A minibinder against an ATP synthase delta/epsilon domain

We begin with a helical minibinder of 74 residues, lying against the strands of its target, an ATP synthase F1 complex delta/epsilon subunit N-terminal domain-containing protein from Bacteroidales. Every structure and binding outcome here is predicted by computation, not measured.

The target: MGTKNIILNLSSPEKALSGVEVQRVTLPGENGRFTVLYGHAPIISTLAEGDILYTAADGKETVQHIKSGFVEVRDNIVSVSAEMQ

The starting design: MTTQEFWQEFLRLSRAIRRGDPEGERELKELLREIKREAEDPEALLEAFVFWARKRGRFYEIVRRLVEEVRGEQ

Structure prediction before any mutation:
């Protein structure tokens, strides 16, 4: 596994993360969970109900449940818009 | 407009159309035109919007029709 980090932006009515450095993000894609690491190809996708899992640069894991969402991955930046309720 | 801003407007319009806003369909068509003109990857974004809408009944029919119309414009 590489040690390079990516940037996570998460926006919702309840919570916002901007510019958070993470090792990985796992997202509840419509066709199953998928994980974004450094170097991931660009994608645009909607997200199903499920958990966003992300691992901070220091190794701390966070779980955020969402009802639905939308993600853009580009240039090692993961930008998520989500509804949490 | 960024990809995330396009998405937020799409959601707002989906709610407006569900509530019967008479301007909703016209505004949605204009949003889709703006995506075609200005988005970094217009086809990926349009495809994602159609896919999301597929579970949403009458809204899906509107989105699919409007996307088809906008794709046919030069």
């Amino acid at each position: 596994m590489g040690t390079k980090n990516i940037i996570l932006n998460l926006s919702s009515p309840e919570k916002a993360l901007s510019g958070v450095e993470v090792q990985r993000v796992t997202l509840p894609g419509e066709n199953g969970r998928f994980t974004v690491l450094y170097g991931h190809a660009p994608i645009i996708s909607t997200l199903a109900e499920g958990d966003i899992l992300y691992t901070a640069a220091d190794g701390k894991e966070t779980v955020q449940h969402i009802k639905s969402g939308f993600v853009e991955v580009r240039d090692n930046i993961v930008s998520v818009s989500a509804e949490m309720q | 407009m960024t990809t995330q801003e396009f998405w937020q407007e799409f959601l707002r319009l989906s709610r407006a159309i569900r509530r019967g806003d008479p301007e909703g369909e016209r505004e949605l068509k204009e949003l889709l035109r703006e995506i075609k003109r200005e988005a970094e990857d217009p086809e990926a974004l349009l495809e994602a919007f159609v896919f999301w809408a597929r579970k949403r009944g009458r809204f899906y029919e509107i989105v699919r029709r409007l996307v088809e119309e906008v794709r046919g414009e030069q």

From the binder's first helix, Thr3, Gln4 and Trp7 gather around the target's Phe70. Thr3 also hydrogen-bonds to target Glu72, Gln4 to the backbone of target Ser79, and both Gln4 and Gln8 to target Ser81. From the third helix, Leu45 and Phe49 meet that same Phe70, while Phe51 rests on target Glu30 and Trp52 on target Thr46. The binder's Glu40, in a loop, lies against target Arg74. We compare each mutant with the template, meaning the best design so far.

1. We first make L45M, and the predicted hold on the target is neither tighter nor looser. Leu45 packs against the target's Ile44 and Phe70, whereas methionine only brushes Ile44. The position seems to tolerate a more flexible hydrophobic side chain, even with less contact. We keep the starting design.

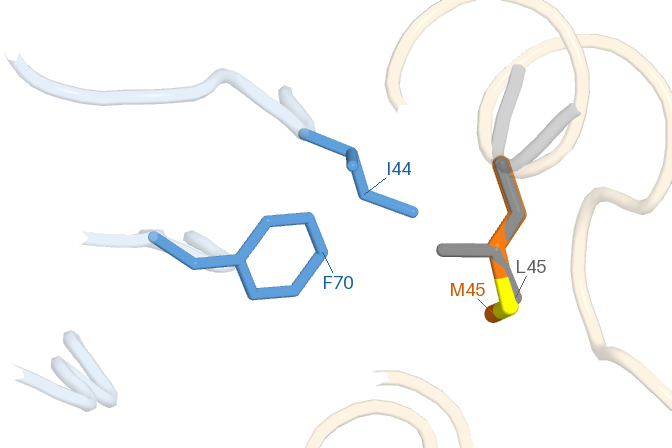
L45M, with the old side chain in gray, the new one in orange, and target Ile44 and Phe70 in blue. The close-ups each come from a single predicted structure, whose polar contacts are dashed; only those that persist from model to model count as bonds in the text.

2. For A44L with A48L, the predicted effect on binding is essentially nil. Both third-helix alanines only graze the target. Leu44 now packs on target Ile44, Leu48 on target Ile44, Ser45 and Phe70, and the binder's Arg15 gains a salt bridge to target Glu83. But the binder's Thr3, Gln4 and Glu40 each give up a contact, so gains and losses may cancel. The template stays.

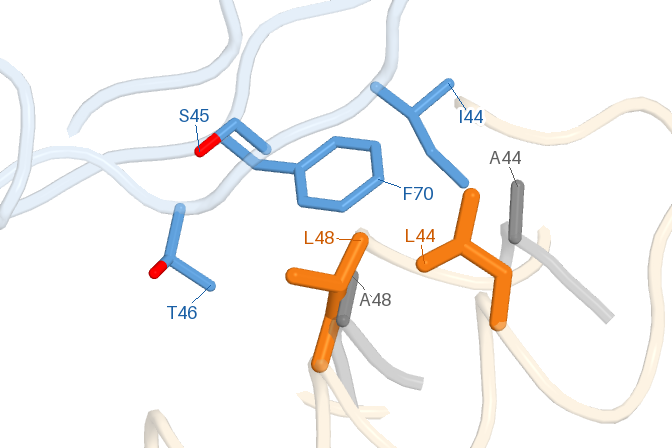
A44L and A48L beside target Ile44, Ser45, Thr46 and Phe70.

3. As for A48H with F51Y, the binder is predicted to bind worse, and we get no reliable pose. Histidine is a bulky, polar substitute for an alanine close to target Ile44 and Phe70, and tyrosine adds a hydroxyl to the ring that lay on target Glu30. Either could be responsible, and we keep neither.

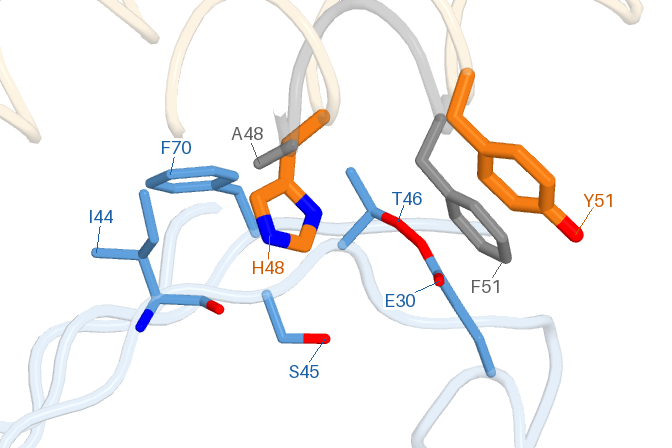
A48H and F51Y with target Glu30, Ile44, Thr46 and Phe70.

4. Next we model T3R with Q4E, which appears to impair binding. Thr3 hydrogen-bonded to target Glu72, and Gln4 to target Ser79 and Ser81. Arginine might suit Glu72 by charge, but it is much longer than threonine, and glutamate lacks glutamine's hydrogen-bond donor. With the placement now uncertain, these remain possibilities. Both are dropped.

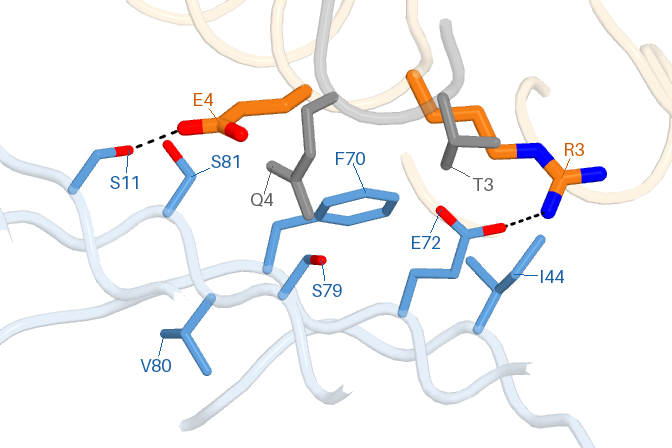
T3R and Q4E near target Phe70, Glu72, Ser79 and Ser81.

5. Together, Q4W, E40D and L45H are predicted to hurt binding badly. Tryptophan removes the amide that bonded to the target's serines, aspartate shortens the loop residue beside target Arg74, and histidine brings polarity to target Ile44 and Phe70. No dependable pose emerges, and we cannot divide the blame. The template is unchanged.

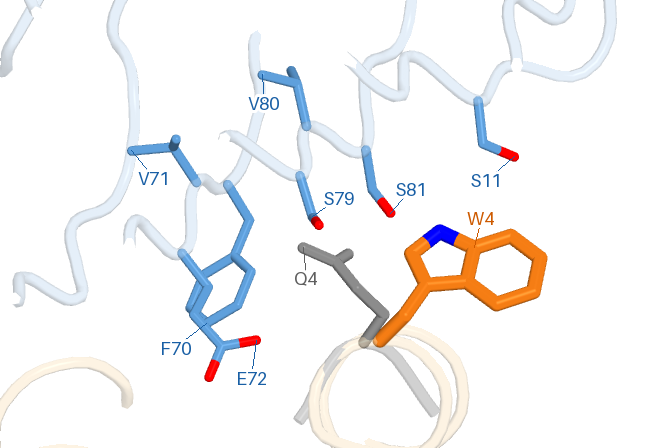
Q4W, laid onto the earlier design's pose, with target Phe70, Ser79, Val80 and Ser81.

6. With F51I, we have a stronger predicted binder than the template. Phe51 packed on target Glu30, while isoleucine only skims Glu30 and Thr46, and the binder's Phe49 loses its contact with target Phe70. These contacts do not explain the gain, though an aromatic ring may be a poor partner for an acidic loop residue. This mutant becomes the template.

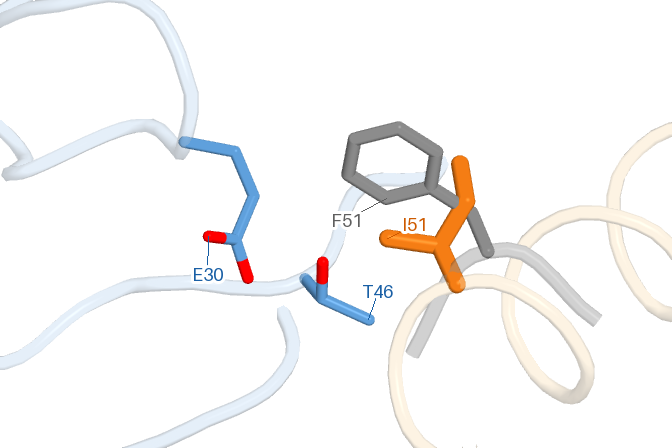
F51I beside target Glu30 and Thr46.

7. Now we make Q8R, and the predicted hold is far looser. Gln8, on the first helix, hydrogen-bonds to target Ser81; with arginine, the binder has no well-defined position. Perhaps the longer, charged side chain cannot fit against that strand as this template sits. We stay with Gln8.

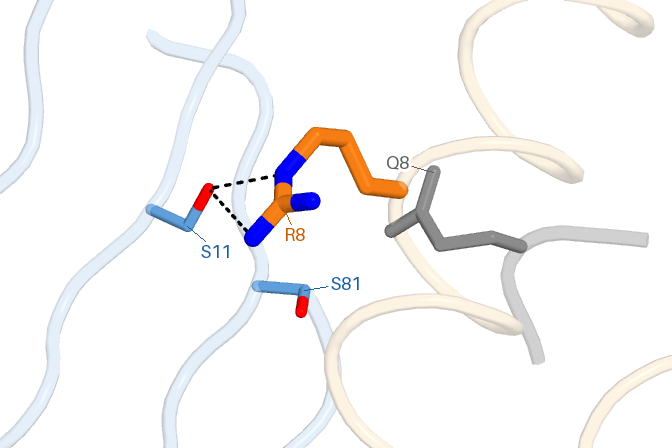
Q8R near target Ser11 and Ser81.

8. For A44R, the predicted effect is unfavorable. In this template, the binder's Ala44 packs on the target's Ile44. Arginine keeps that packing and adds a hydrogen bond to the isoleucine's backbone, so the contacts alone do not account for the loss. We keep alanine.

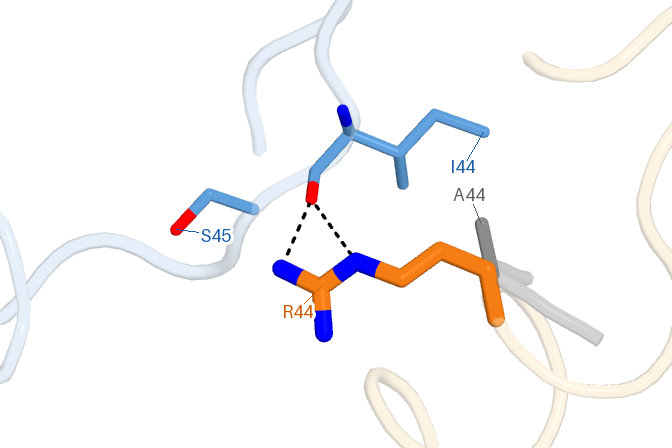
A44R with target Ile44 and Ser45.

9. As for K55N, the binder is again expected to bind worse. Lys55, in a loop, forms a salt bridge with target Glu30. Asparagine, shorter and uncharged, makes no lasting contact with the target. Losing the charge pair is the likely cost, and lysine stays.

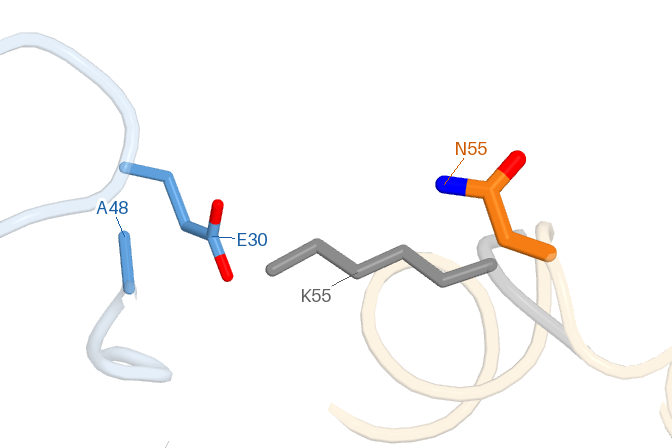
K55N with target Glu30 and Ala48.

10. Here we model A44V, and it appears to weaken binding. Valine packs on target Ile44 just as alanine does, so the contacts offer no explanation. Its branching near the backbone suits a helix less well, which may contribute. The template stands.

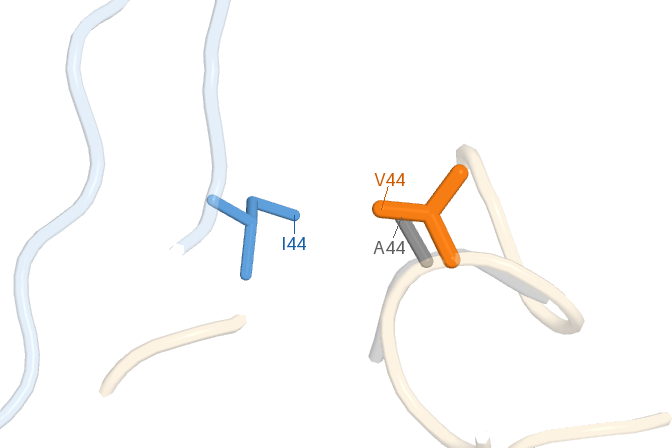
A44V against target Ile44.

11. The A48G replacement is predicted to hurt binding severely. Ala48 only lightly touches target Ile44, Thr46 and Phe70, yet with glycine we get no trustworthy pose. That methyl group may fill a small gap, and glycine's flexibility may also loosen the third helix. We retain Ala48.

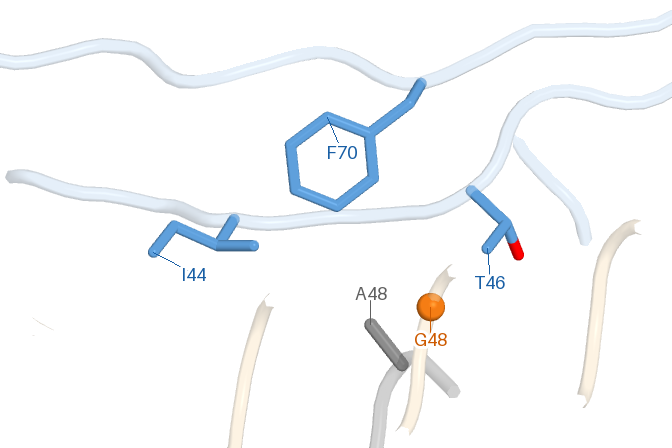
A48G facing target Ile44, Thr46 and Phe70.

12. With Q8F, A44N and K55L, we have a far weaker predicted binder, with no settled pose. Phenylalanine cannot make Gln8's hydrogen bond to target Ser81, asparagine puts a polar group by target Ile44, and leucine cannot pair with target Glu30. The last echoes K55N, but any of them could contribute. None is kept.

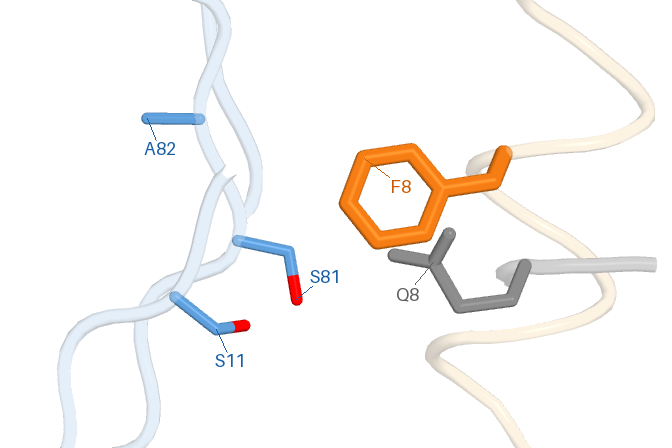
Q8F near target Ser11, Ser81 and Ala82.

13. We make T3L, W7F and K55R together, and the predicted hold is much looser. Leucine lacks the hydroxyl that bonded to target Glu72, phenylalanine offers target Phe70 a smaller ring, and arginine keeps the charge facing target Glu30 but changes its shape. The placement is too uncertain to tell us which matters. The template remains.

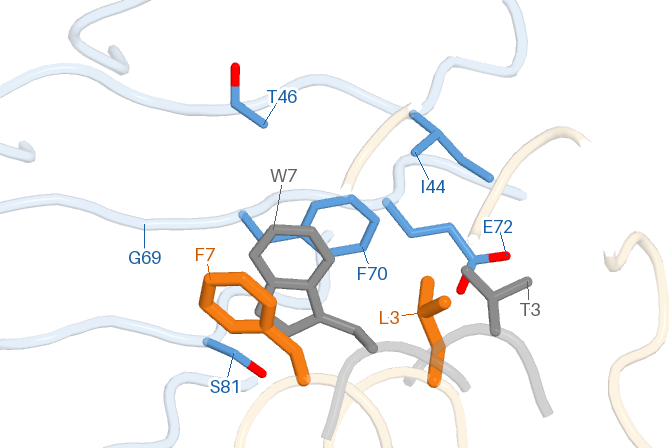
T3L and W7F with target Ile44, Thr46, Phe70 and Glu72.

14. For W7M, Q8R and A44R together, the predicted effect is strongly favorable. The binder shifts its pose. Where Trp7 packed on target Phe70, Met7 reaches Phe70, Val71 and Ser81. Arg8 trades glutamine's hydrogen bond for light contact with target Ser11 and Ser81, and Arg44 still packs on target Ile44. The binder's Thr3 and Gln4 leave Phe70, and Gln4 gains hydrogen bonds to the backbone of target Asn9 and Val80 and, through its own backbone, to Ser81.

Remember that each arginine alone lowered predicted binding on this same template. Perhaps flexible methionine lets the helix settle where they can be accommodated, but we have no mutant with W7M alone. All three pass into the new template.

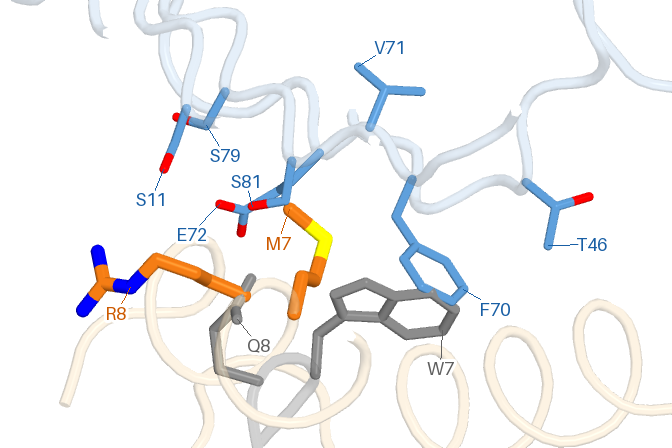
W7M and Q8R with target Ser11, Phe70, Val71 and Ser81.

15. As for T3D, the binder is predicted to bind far worse. Thr3 hydrogen-bonds to target Glu72, whereas aspartate sets a negative charge beside that glutamate. The binder's Met7 also loses target Val71, and its Arg44 loses target Ile44. Repulsion probably unsettles the wider interface, and we keep threonine.

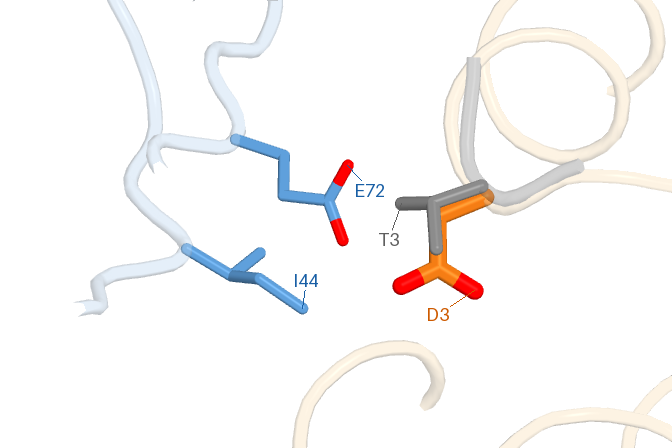
T3D with target Ile44 and Glu72.

16. We next model R15Q with I51A, which appears to enhance binding. Arg15, on the first helix, has no steady partner in this template, while glutamine packs on target Pro13 and hydrogen-bonds to target Glu83. Ile51 had come to rest on target Thr46, which alanine scarcely reaches. The new glutamine contacts are a plausible explanation, but the smaller residue at 51 could also help. We carry both forward.

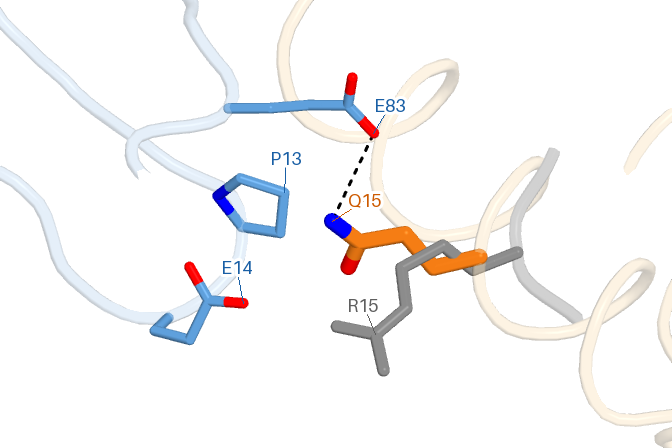
R15Q with target Pro13, Glu14 and Glu83.

17. The combination of R8S, L11N and E40D is predicted to hurt binding greatly. In this template, Arg8 lies along target Ser12 and Lys15 and bonds to the Ser12 backbone; serine bonds to target Ser11 and Ser81 instead. Leu11 nestles among target Pro13, Phe70, Ser81, Ala82 and Glu83, and asparagine gives up Pro13 and Ala82 while hydrogen-bonding to Ser81. Asp40 turns simple packing on target Arg74 into a salt bridge, but the binder's Gln4 loses its bonds to target Ser11 and Ser81. The new polar contacts seem not to repay what is lost, though we cannot single out one replacement. We keep the template.

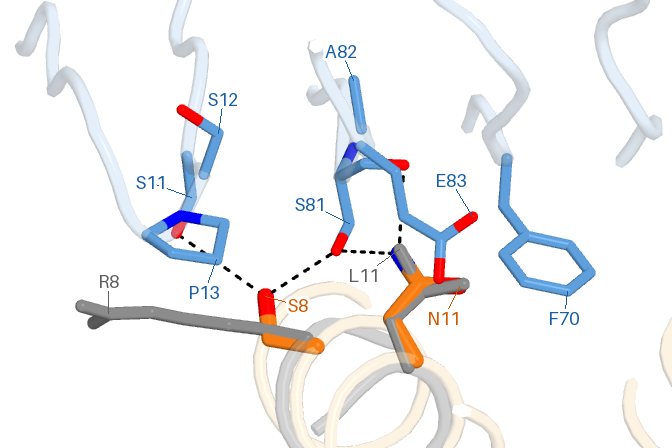
R8S and L11N among target Ser11, Ser12, Pro13, Phe70, Ser81 and Glu83.

18. With A48L, we have a predicted binder comparable to the template. Alanine packs on target Phe70, and leucine extends to target Ile44, Ser45 and Thr46. The binder's Met7 gains target Ile44 and its Trp52 gains target Thr46, but Met7 leaves Val71 and Ser81, and Thr3 loses its bond to target Glu72. As in mutant 2, extra bulk seems to trade one contact for another. Alanine stays.

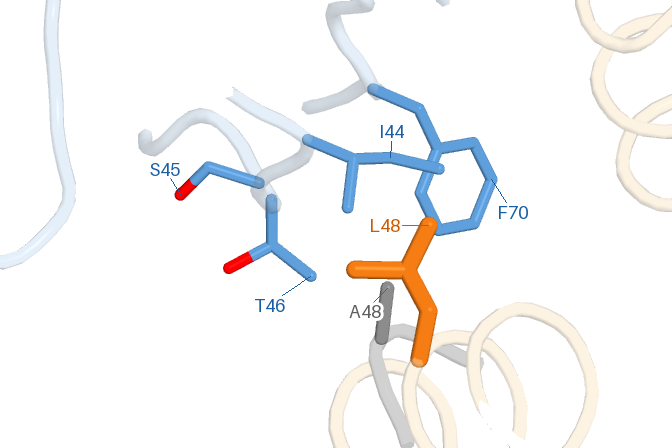
A48L against target Ile44, Ser45, Thr46 and Phe70.

The best design overall is mutant 16, which differs from the start by W7M, Q8R, R15Q, A44R and F51A. Its modelled interface is confident, and it is predicted to bind far better than the starting design.

Its sequence: MTTQEFMREFLRLSQAIRRGDPEGERELKELLREIKREAEDPERLLEAFVAWARKRGRFYEIVRRLVEEVRGEQ

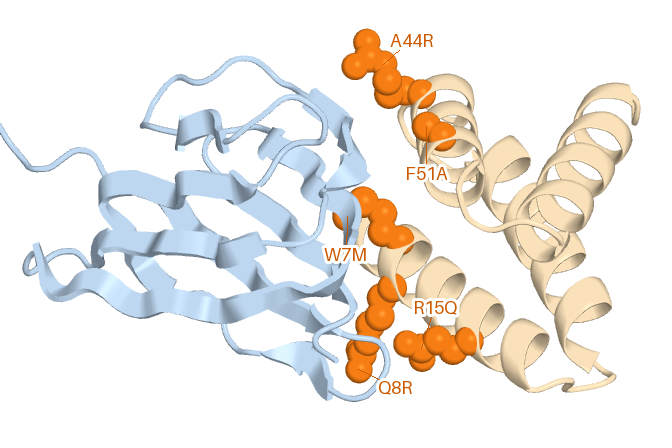
The final complex, with the target in pale blue, the binder in pale orange, and side chains that differ from the start as orange spheres.

So what does this target want? The predictions favor a hydrophobic cover over its Phe70, supplied by the binder's Met7, Phe10, Leu11, Ala48, Phe49 and Trp52. Around that cover, they favor matched polar partners from the binder: Thr3 for target Glu72, Gln4 for the strands bearing target Asn9, Ser11, Val80 and Ser81, Gln15 and Arg18 for target Glu83, and Lys55 for target Glu30. Binder position 51 needs no aromatic ring, and position 48 accepts alanine or leucine. Arginines at binder positions 8 and 44, facing target Ser12 and Ile44, are favored only together and alongside Met7.

The predictions argue against an acid at binder position 3, glycine at 48, valine at 44 and losing the positive charge at 55. More tentatively, they discourage giving up Gln4's amide or Leu11's hydrophobic packing. And as A44R and A48L show, an added contact need not improve predicted binding.